Sequence changes in a minibinder against a Corynebacterium ABC transporter protein

The target is an ABC transporter domain-containing protein from Corynebacterium.

Target sequence: MHPNRGAAEVILLDNADVGRADTPLIRSVTLSVEPGCLIRLVGKNGVGKTTLLHTILGYLPLLGGARGPELPAPATTEHQAMFGYMPSMVPRLPSLTLPQWLDALAVGYRRERSEIQEIWDAIGGRALPTTMLDQLSSGNLRKALFTSACAIQRELLVLDEPFDEVDNEGQSAMARIIEQQRAAGAAVIVVSHREIAQLLDVDTTYEISEEHLHVVP

Starting minibinder: MSEEEDEEERILKAFKRLLKFLKEFFDFDPFDEYEEELDSGEPPTPDDVLLLLDLIAFAYILFSEEKGD

Predicted structure:
Amino acid sequence: MHPNRGAAEVILLDNADVGRADTPLIRSVTLSVEPGCLIRLVGKNGVGKTTLLHTILGYLPLLGGARGPELPAPATTEHQAMFGYMPSMVPRLPSLTLPQWLDALAVGYRRERSEIQEIWDAIGGRALPTTMLDQLSSGNLRKALFTSACAIQRELLVLDEPFDEVDNEGQSAMARIIEQQRAAGAAVIVVSHREIAQLLDVDTTYEISEEHLHVVP
Amino acid sequence: MSEEEDEEERILKAFKRLLKFLKEFFDFDPFDEYEEELDSGEPPTPDDVLLLLDLIAFAYILFSEEKGD
């Protein structure tokens, strides 16, 4: 049981049509979260999982309906404070070493460098001081992206396949950090094609199918 | 070196590295004018670094949208 249950609900999408350009992928989505809750999102590849996350984050416009009125716009301090985002993959990586990446996170989020390092270390991140981000193993890249998502306490964590390509020790450590964020009030959305109940306490599972979002009993 | 000067240097280094990535990612240089103002104006702040981090995230999304799925 999470301590902040029963606090005010935050509307994410209200009767929203989610998709790309003029092509809807998911129709009439109404979705809300409460502080400390964790929602798992499932569905086949290409059904709109990532598009839904990008729409909630405000990076992609709705085809209809409304984005929650309490959700900040991108490129604002409020958006950065509210959302921690971990994408499933990225097309290109900065020409930075892993320590330089962690430096940038600490600077931007106004955290002590050692606090960011502690997140990286706790999840079992491994890189030599000279290792460039594009030289990281897939697992260590996932850990670097997770460190960014959890660099500060968030109101909403949006995690796309966070456990993929991560070793078991790393998965357990990530799960502990996610649960700490929840205990402090974060709501969490996790896209995962694998069962995660042994790692995270899932409150509600939604499935995208037949162009609609459904609660899975 | 004072702690304030060390911090200012860290901010500047982080900012320049992220800015370089954005220039390379977009294959054009919209930020040359900004760099010149930086050298002659106020130093970058942590909020400036956060802005660049957010722009990198946005660039990833735009790049993914253009490539499909």

All structures and binding outcomes described here come from calculation rather than experiment.

1. The first mutant changes the binder's alanine 57 to isoleucine and isoleucine 61 to phenylalanine, both in helix 3. Ala57 grazes target Tyr59, while Ile61 rests against target His54 and Tyr59. Predicted binding is about the same, so the starting design remains the parent sequence, the best so far and the basis for the next mutant. Ile57 reaches target Tyr85 and Phe61 meets target His54 and Leu60, but binder Glu65 loses its salt bridge to target Arg20, perhaps offsetting these contacts.

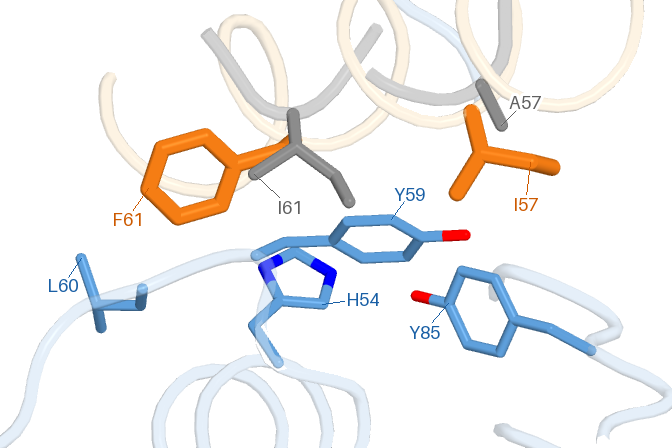
Isoleucine 61 to phenylalanine and alanine 57 to isoleucine, with old side chains gray, new ones orange, and target His54, Tyr59, Leu60 and Tyr85 blue. Here and below, any dashes link polar atoms that lie close in one sampled model; a bond that most other predictions lack is treated as absent in the text.

2. In helix 1, the changes are arginine 10 to glutamate and leucine 18 to alanine. The original residues touch target Val107 and Ala104, respectively. The calculation strongly disfavors this mutant and finds no reliable bound arrangement. Either the charge reversal or the loss of nonpolar bulk could be responsible, and neither change is kept.

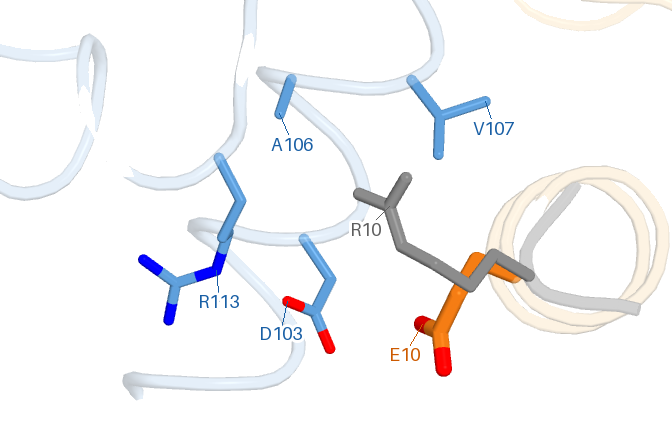
Arginine 10 to glutamate, overlaid on the parent's pose near target Asp103, Val107 and Arg113.

3. This mutant pairs arginine 17 to lysine with isoleucine 61 to phenylalanine. Arg17 lies against target Leu96 and Gln100, and Ile61 against target His54 and Tyr59. Predicted binding hardly moves, and the parent sequence stays. Phe61 adds target Leu60, but Lys17 retains only Leu96 and binder Tyr60 loses its hold on target Arg92, so gains and losses may cancel.

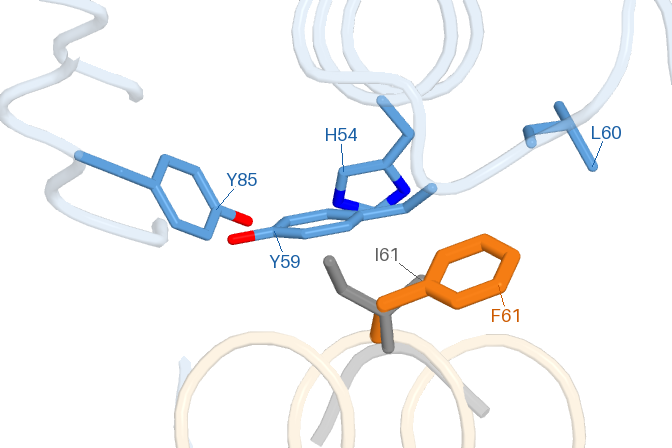
Isoleucine 61 to phenylalanine beside target His54, Tyr59, Leu60 and Tyr85.

4. Next come phenylalanine 58 to glutamate and isoleucine 61 to phenylalanine. Both old residues contact target Tyr59, and Ile61 also meets target His54. Predicted binding is stronger, and both changes enter the parent sequence. Glu58 still lies against Tyr59, while Phe61 spans target His54, Tyr59 and Leu60. Since Phe61 brings no net gain with its earlier partners, Glu58 or the combination probably matters, although the contacts do not show why.

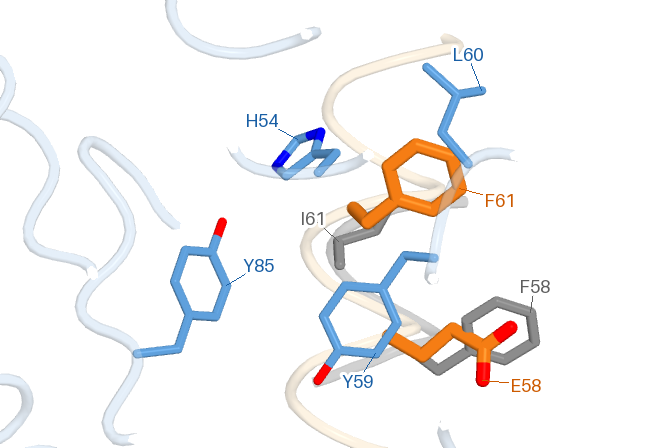
Isoleucine 61 to phenylalanine and phenylalanine 58 to glutamate near target His54, Tyr59 and Leu60.

5. Helix 3 receives proline 46 to glutamate and aspartate 54 to methionine. Pro46 touches target Arg110, while Asp54 sits against target Gln80 and hydrogen-bonds to target His79 and the Ala75 backbone. Predicted binding is far weaker, with no dependable model of the complex, and the mutant is dropped. Methionine cannot reproduce aspartate's hydrogen bonds, a plausible cause, though replacing the proline may also contribute.

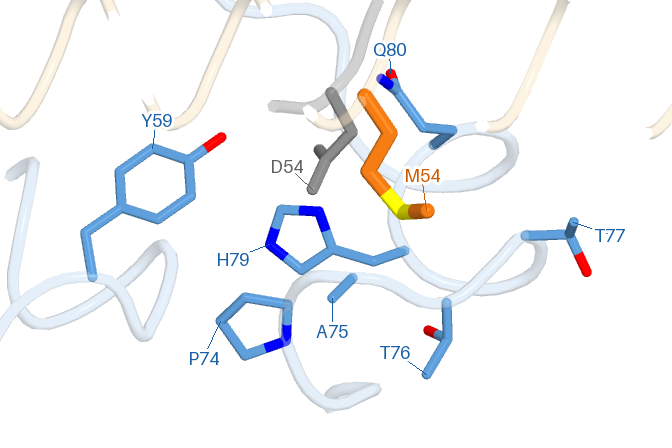
Aspartate 54 to methionine among target Tyr59, Ala75, His79 and Gln80.

6. Here the changes are leucine 51 to tyrosine and, at the binder's tail, aspartate 69 to glutamate. Leu51 touches target Ala75 and Thr76; Asp69 forms a salt bridge with target Arg20 and a hydrogen bond with target Thr51. The calculation shows no clear preference, so the parent sequence stands. Tyr51 keeps Ala75, while Glu69 has no lasting partner, suggesting that the tail's contacts contribute little.

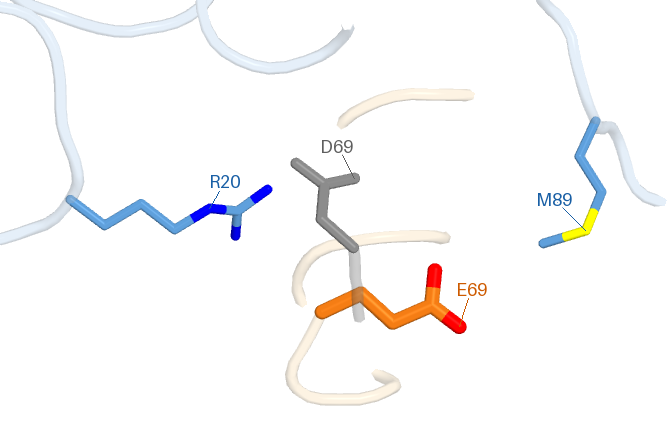
Aspartate 69 to glutamate near target Arg20 and Met89, with the old binder overlaid on the new pose.

7. A single change, isoleucine 11 to phenylalanine, alters a helix 1 residue that rests on target Val107. It is heavily disfavored by the calculation and is discarded. The binder can no longer be placed with confidence, so there are no new contacts to inspect. The rigid ring may be too large for the space that isoleucine fills.

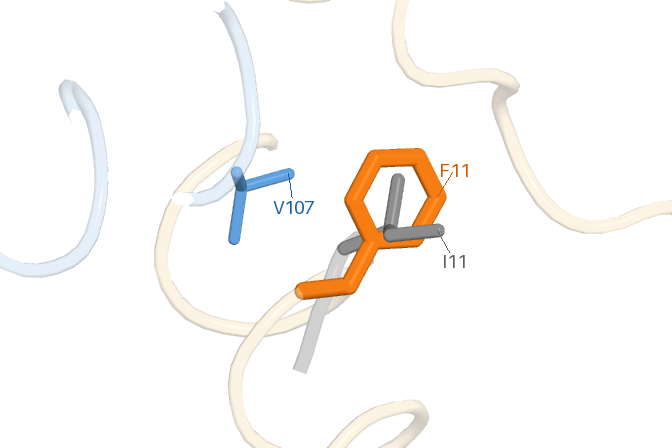
Isoleucine 11 to phenylalanine next to target Val107.

8. This mutant combines leucine 18 to valine with serine 64 to alanine. Leu18 contacts target Ala104, and Ser64 only brushes target Thr50 and His54. Predicted binding weakens, leaving the parent sequence in place. Val18 scarcely reaches Ala104, Ala64 makes no steady contact, and binder Glu24 loses a backbone hydrogen bond to target Arg92. Shorter reach at position 18 is a likely factor, but the two changes are not separated.

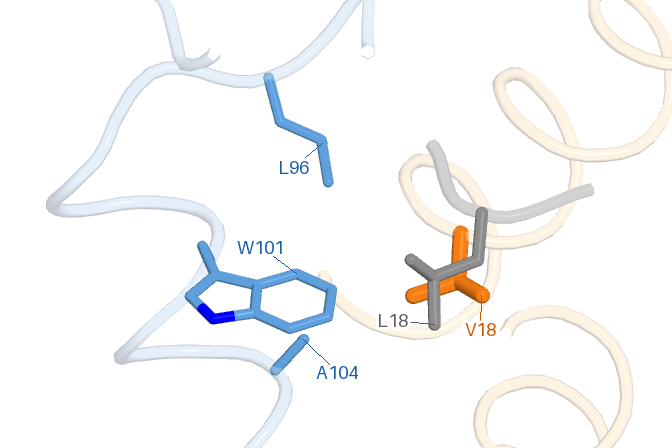
Leucine 18 to valine facing target Leu96, Trp101 and Ala104.

9. The next changes are glutamate 24 to threonine and glutamate 65 to tryptophan. The Glu24 backbone hydrogen-bonds to target Arg92, and Glu65 lies along target Arg20. Predicted binding is essentially unchanged, and neither is adopted. Thr24 keeps the backbone bond and adds another hydrogen bond to Arg92, while Trp65 covers target Arg20 and Ala21. Binder Phe25 slips off target Pro91, which may offset the additions.

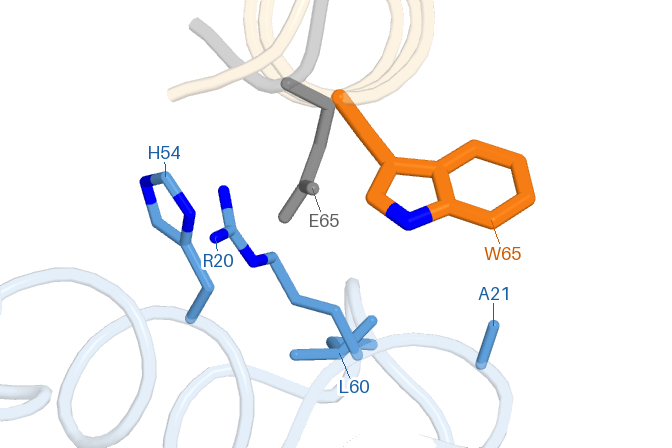
Glutamate 65 to tryptophan near target Arg20, Ala21, His54 and Leu60.

10. Three changes arrive together: arginine 10 to proline, phenylalanine 21 to tryptophan and leucine 53 to histidine. Arg10 touches target Val107, Phe21 lies along target Arg92, Leu93 and Pro94, and Leu53 meets target Trp101 and Leu105. Much weaker predicted binding, with no trustworthy bound structure, rules the mutant out. Proline can disrupt a helix, tryptophan may crowd the target loop, and histidine brings polarity to a nonpolar patch; any of these could be the cause.

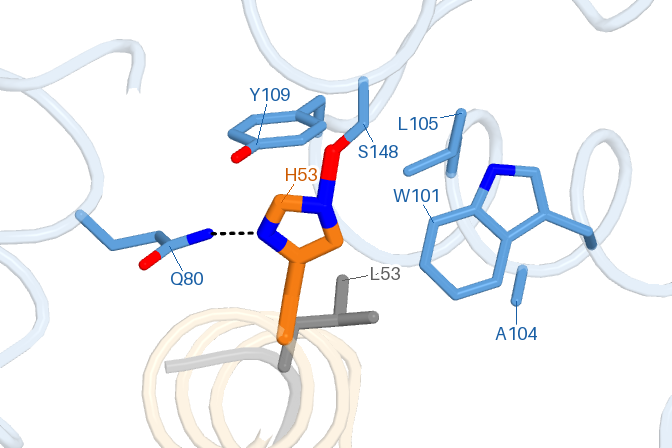
Leucine 53 to histidine among target Gln80, Trp101, Leu105 and Tyr109.

11. This mutant changes glutamate 4 to isoleucine and alanine 57 to aspartate. Glu4 has no regular target partner, and Ala57 lightly touches target Tyr59 and Tyr85. The calculation favors the pair, which joins the parent sequence. Asp57 fits against both tyrosines and hydrogen-bonds to target Gln80, whereas Ile4 makes no steady contact. The new polar interaction is the likelier explanation, although neither change is tested alone.

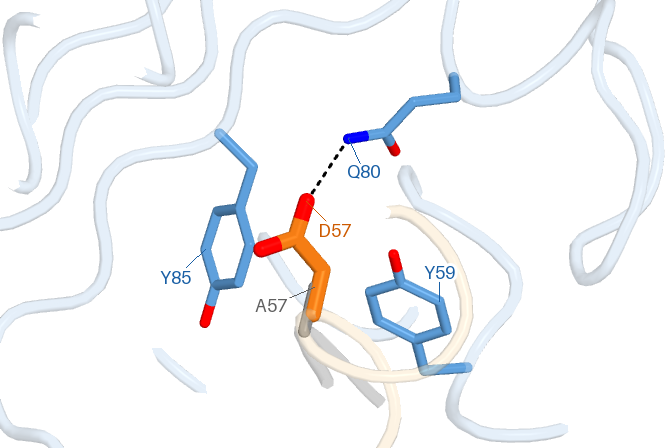
Alanine 57 to aspartate with target Tyr59, Gln80 and Tyr85.

12. Late in helix 3, the changes are phenylalanine 63 to tyrosine and glutamate 65 to aspartate. Phe63 rests on target Pro91, and Glu65 forms a salt bridge with target Arg20. Predicted binding stays level, so the parent sequence is retained. Tyr63 adds target Val90 and Asp65 preserves the salt bridge, so these conservative changes seem to do much the same work as the originals.

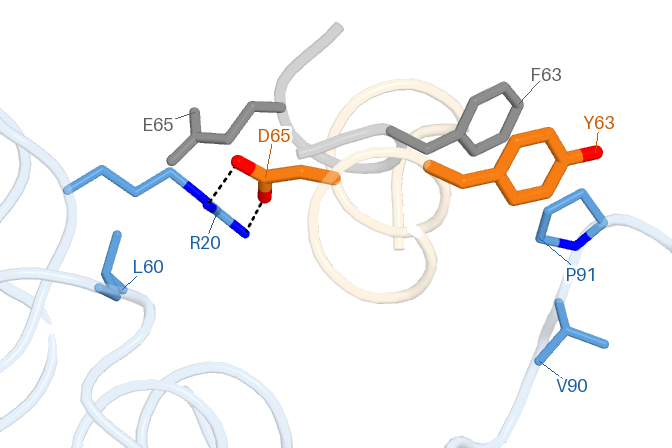
Phenylalanine 63 to tyrosine and glutamate 65 to aspartate near target Arg20, Val90 and Pro91.

13. The same region now takes phenylalanine 63 to leucine, serine 64 to tyrosine and lysine 67 to tyrosine. Phe63 touches target Pro91, while Ser64 and Lys67 have no persistent contacts in this parent. Predicted binding strengthens, and all three changes are carried forward. Leu63 meets target Pro91 and Arg92, Tyr64 reaches target Thr50, His54 and Met89, and Tyr67 also rests on Pro91. The two rings probably help by extending the interface, though their individual shares are unknown.

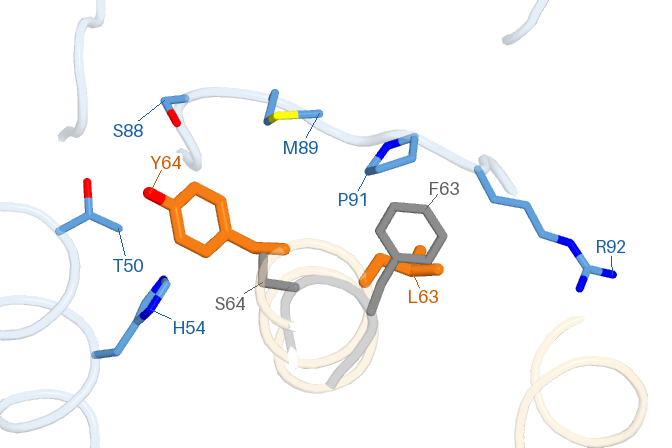
Serine 64 to tyrosine and phenylalanine 63 to leucine beside target Thr50, His54, Met89, Pro91 and Arg92.

14. This mutant carries phenylalanine 61 to glycine, tyrosine 64 to methionine and glutamate 65 to arginine. Phe61 covers target His54, Tyr59 and Leu60, Tyr64 covers target Thr50, His54 and Met89, and Glu65 pairs with target Arg20. The set is disfavored by the calculation and left behind. Gly61 offers only a backbone hydrogen bond to His54, Met64 keeps only Met89, and the salt bridge disappears. Lost aromatic packing and a positive charge near Arg20 are both plausible costs.

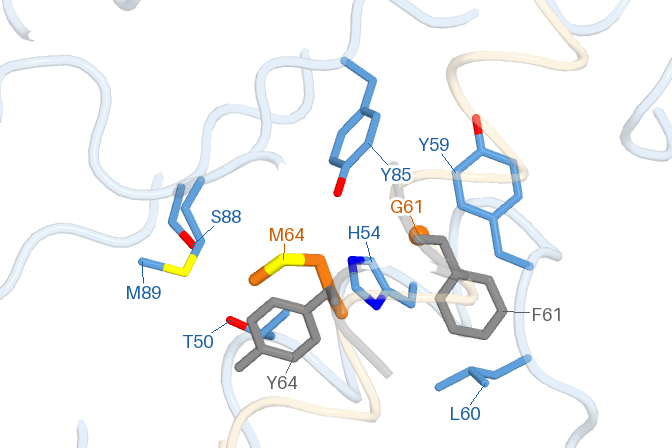
Tyrosine 64 to methionine and phenylalanine 61 to glycine near target Thr50, His54, Tyr59, Leu60 and Met89.

15. Back in helix 1, the sole change is leucine 18 to methionine. In this parent, Leu18 contacts target Trp101 and Ala104. Predicted binding is stronger, and Met18 enters the parent sequence. It only skims target Leu96 and Ala104, so its own contacts do not explain the gain. Binder Arg17 gains a hydrogen bond to the target Ser95 backbone while binder Ala14 loses its contacts, suggesting that flexible methionine lets the helix settle differently.

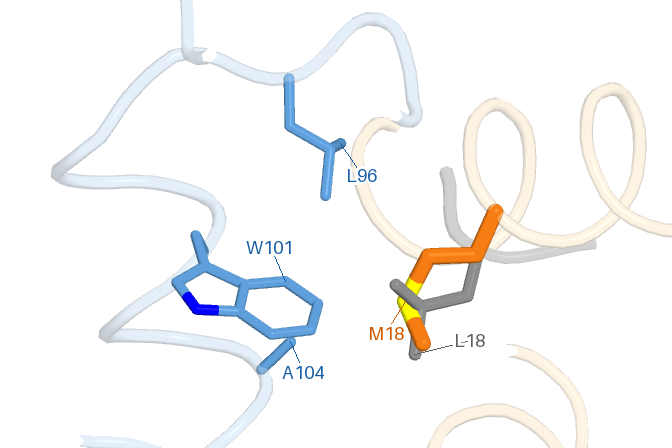
Leucine 18 to methionine facing target Leu96, Trp101 and Ala104.

16. Next are aspartate 54 to glutamate and leucine 63 to tyrosine. Asp54 hydrogen-bonds to target His79 and the backbones of target Ala75 and Gln80; Leu63 touches target Pro91 and Arg92. Predicted binding is far weaker, and the parent sequence is kept. Glu54 exchanges the Gln80 backbone bond for one to target Tyr59, Tyr63 shifts to target Met89, Val90 and Pro91, and binder Tyr67 loses Pro91. The contacts do not readily explain so large a drop, but the longer acid may fit poorly in a tight polar site.

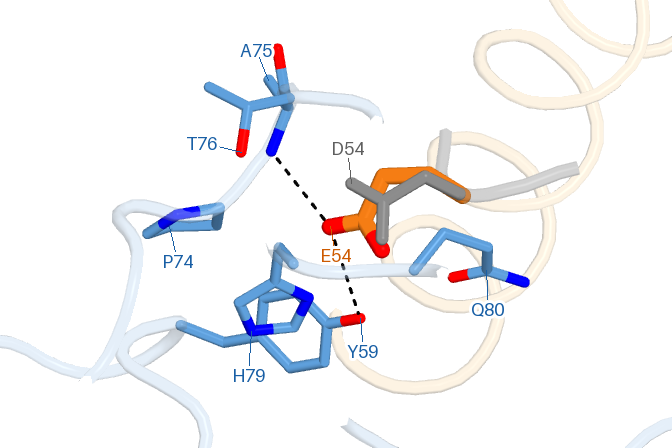
Aspartate 54 to glutamate among target Tyr59, Ala75, His79 and Gln80.

17. This mutant changes glutamate 58 to aspartate and tyrosine 64 to leucine. Glu58 lies against target Tyr59, and Tyr64 against target Thr50, His54 and Met89. The calculation disfavors the pair, so neither is kept. Asp58 retains Tyr59, but Leu64 contacts target Met89 and Pro91, leaving Thr50 and His54 behind. Losing the ring's reach is a likely cost, as with methionine at this position.

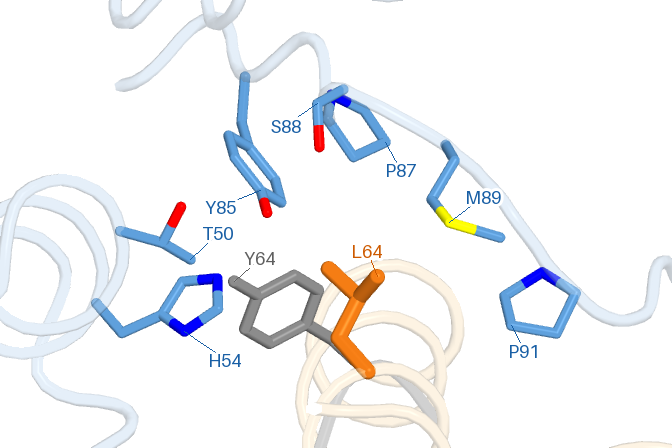
Tyrosine 64 to leucine near target Thr50, His54, Met89 and Pro91.

18. The changes here are arginine 10 to glutamate, methionine 18 to leucine and leucine 63 to tyrosine. Arg10 now forms a salt bridge with target Asp103, Met18 skims target Leu96 and Ala104, and Leu63 meets target Pro91 and Arg92. Predicted binding is weaker, and the mutant is set aside. Leu18 rests on Ala104, Tyr63 covers target Met89, Val90 and Pro91, and Glu10 puts a negative charge close to Asp103. That repulsion would also fit mutant 2, although undoing the favored methionine probably contributes here.

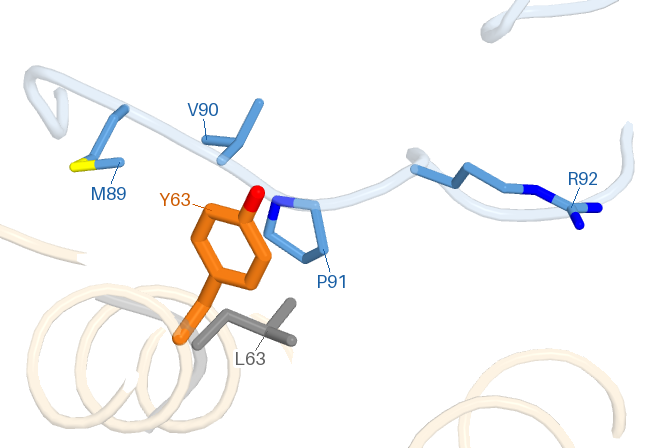
Leucine 63 to tyrosine beside target Met89, Val90, Pro91 and Arg92.

The best design overall is mutant 15, with a confidently modelled interface and far stronger predicted binding than the start. It carries the new residues Ile4, Met18, Asp57, Glu58, Phe61, Leu63, Tyr64 and Tyr67.

Final sequence: MSEIEDEEERILKAFKRMLKFLKEFFDFDPFDEYEEELDSGEPPTPDDVLLLLDLIDEAYFLLYEEYGD

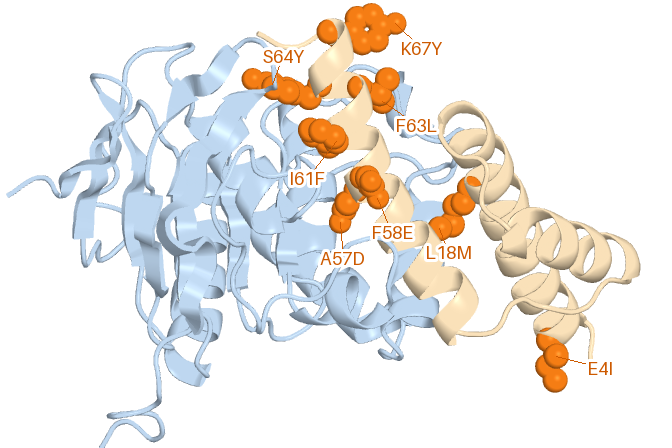
The whole final complex, with the target pale blue, the binder pale orange and side chains that differ from the start as orange spheres.

The predictions favor a binder whose helix 3 carries most of the interface, with a polar center between nonpolar patches. At the center, the short acids Asp54 and Asp57 supply hydrogen bonds around target Ala75, His79 and Gln80, with binder Glu58 alongside. On one side, binder Val49, Leu50 and Leu53 cover the target helix from Trp101 to Tyr109. On the other, aromatic Phe61 and Tyr64 meet target His54 and its neighbors, while binder Leu63 and Tyr67 rest on target Pro91.

In helix 1, the calculation favors keeping isoleucine at 11 against target Val107 and prefers methionine to leucine at 18, while binder Phe21 lies along the target's Arg92 loop. Modelled salt bridges join binder Arg10, Glu24, Asp47 and Glu65 to target Asp103, Arg92, Arg110 and Arg20, respectively, though positions 24 and 65 tolerate some substitution in earlier parents.

The clearest change to avoid, according to the predictions, is phenylalanine at binder position 11. Evidence from combined changes also argues against replacing or lengthening Asp54, shortening residue 18, putting glutamate or proline at 10, exchanging Leu63 for tyrosine, and removing the rings at 61 and 64.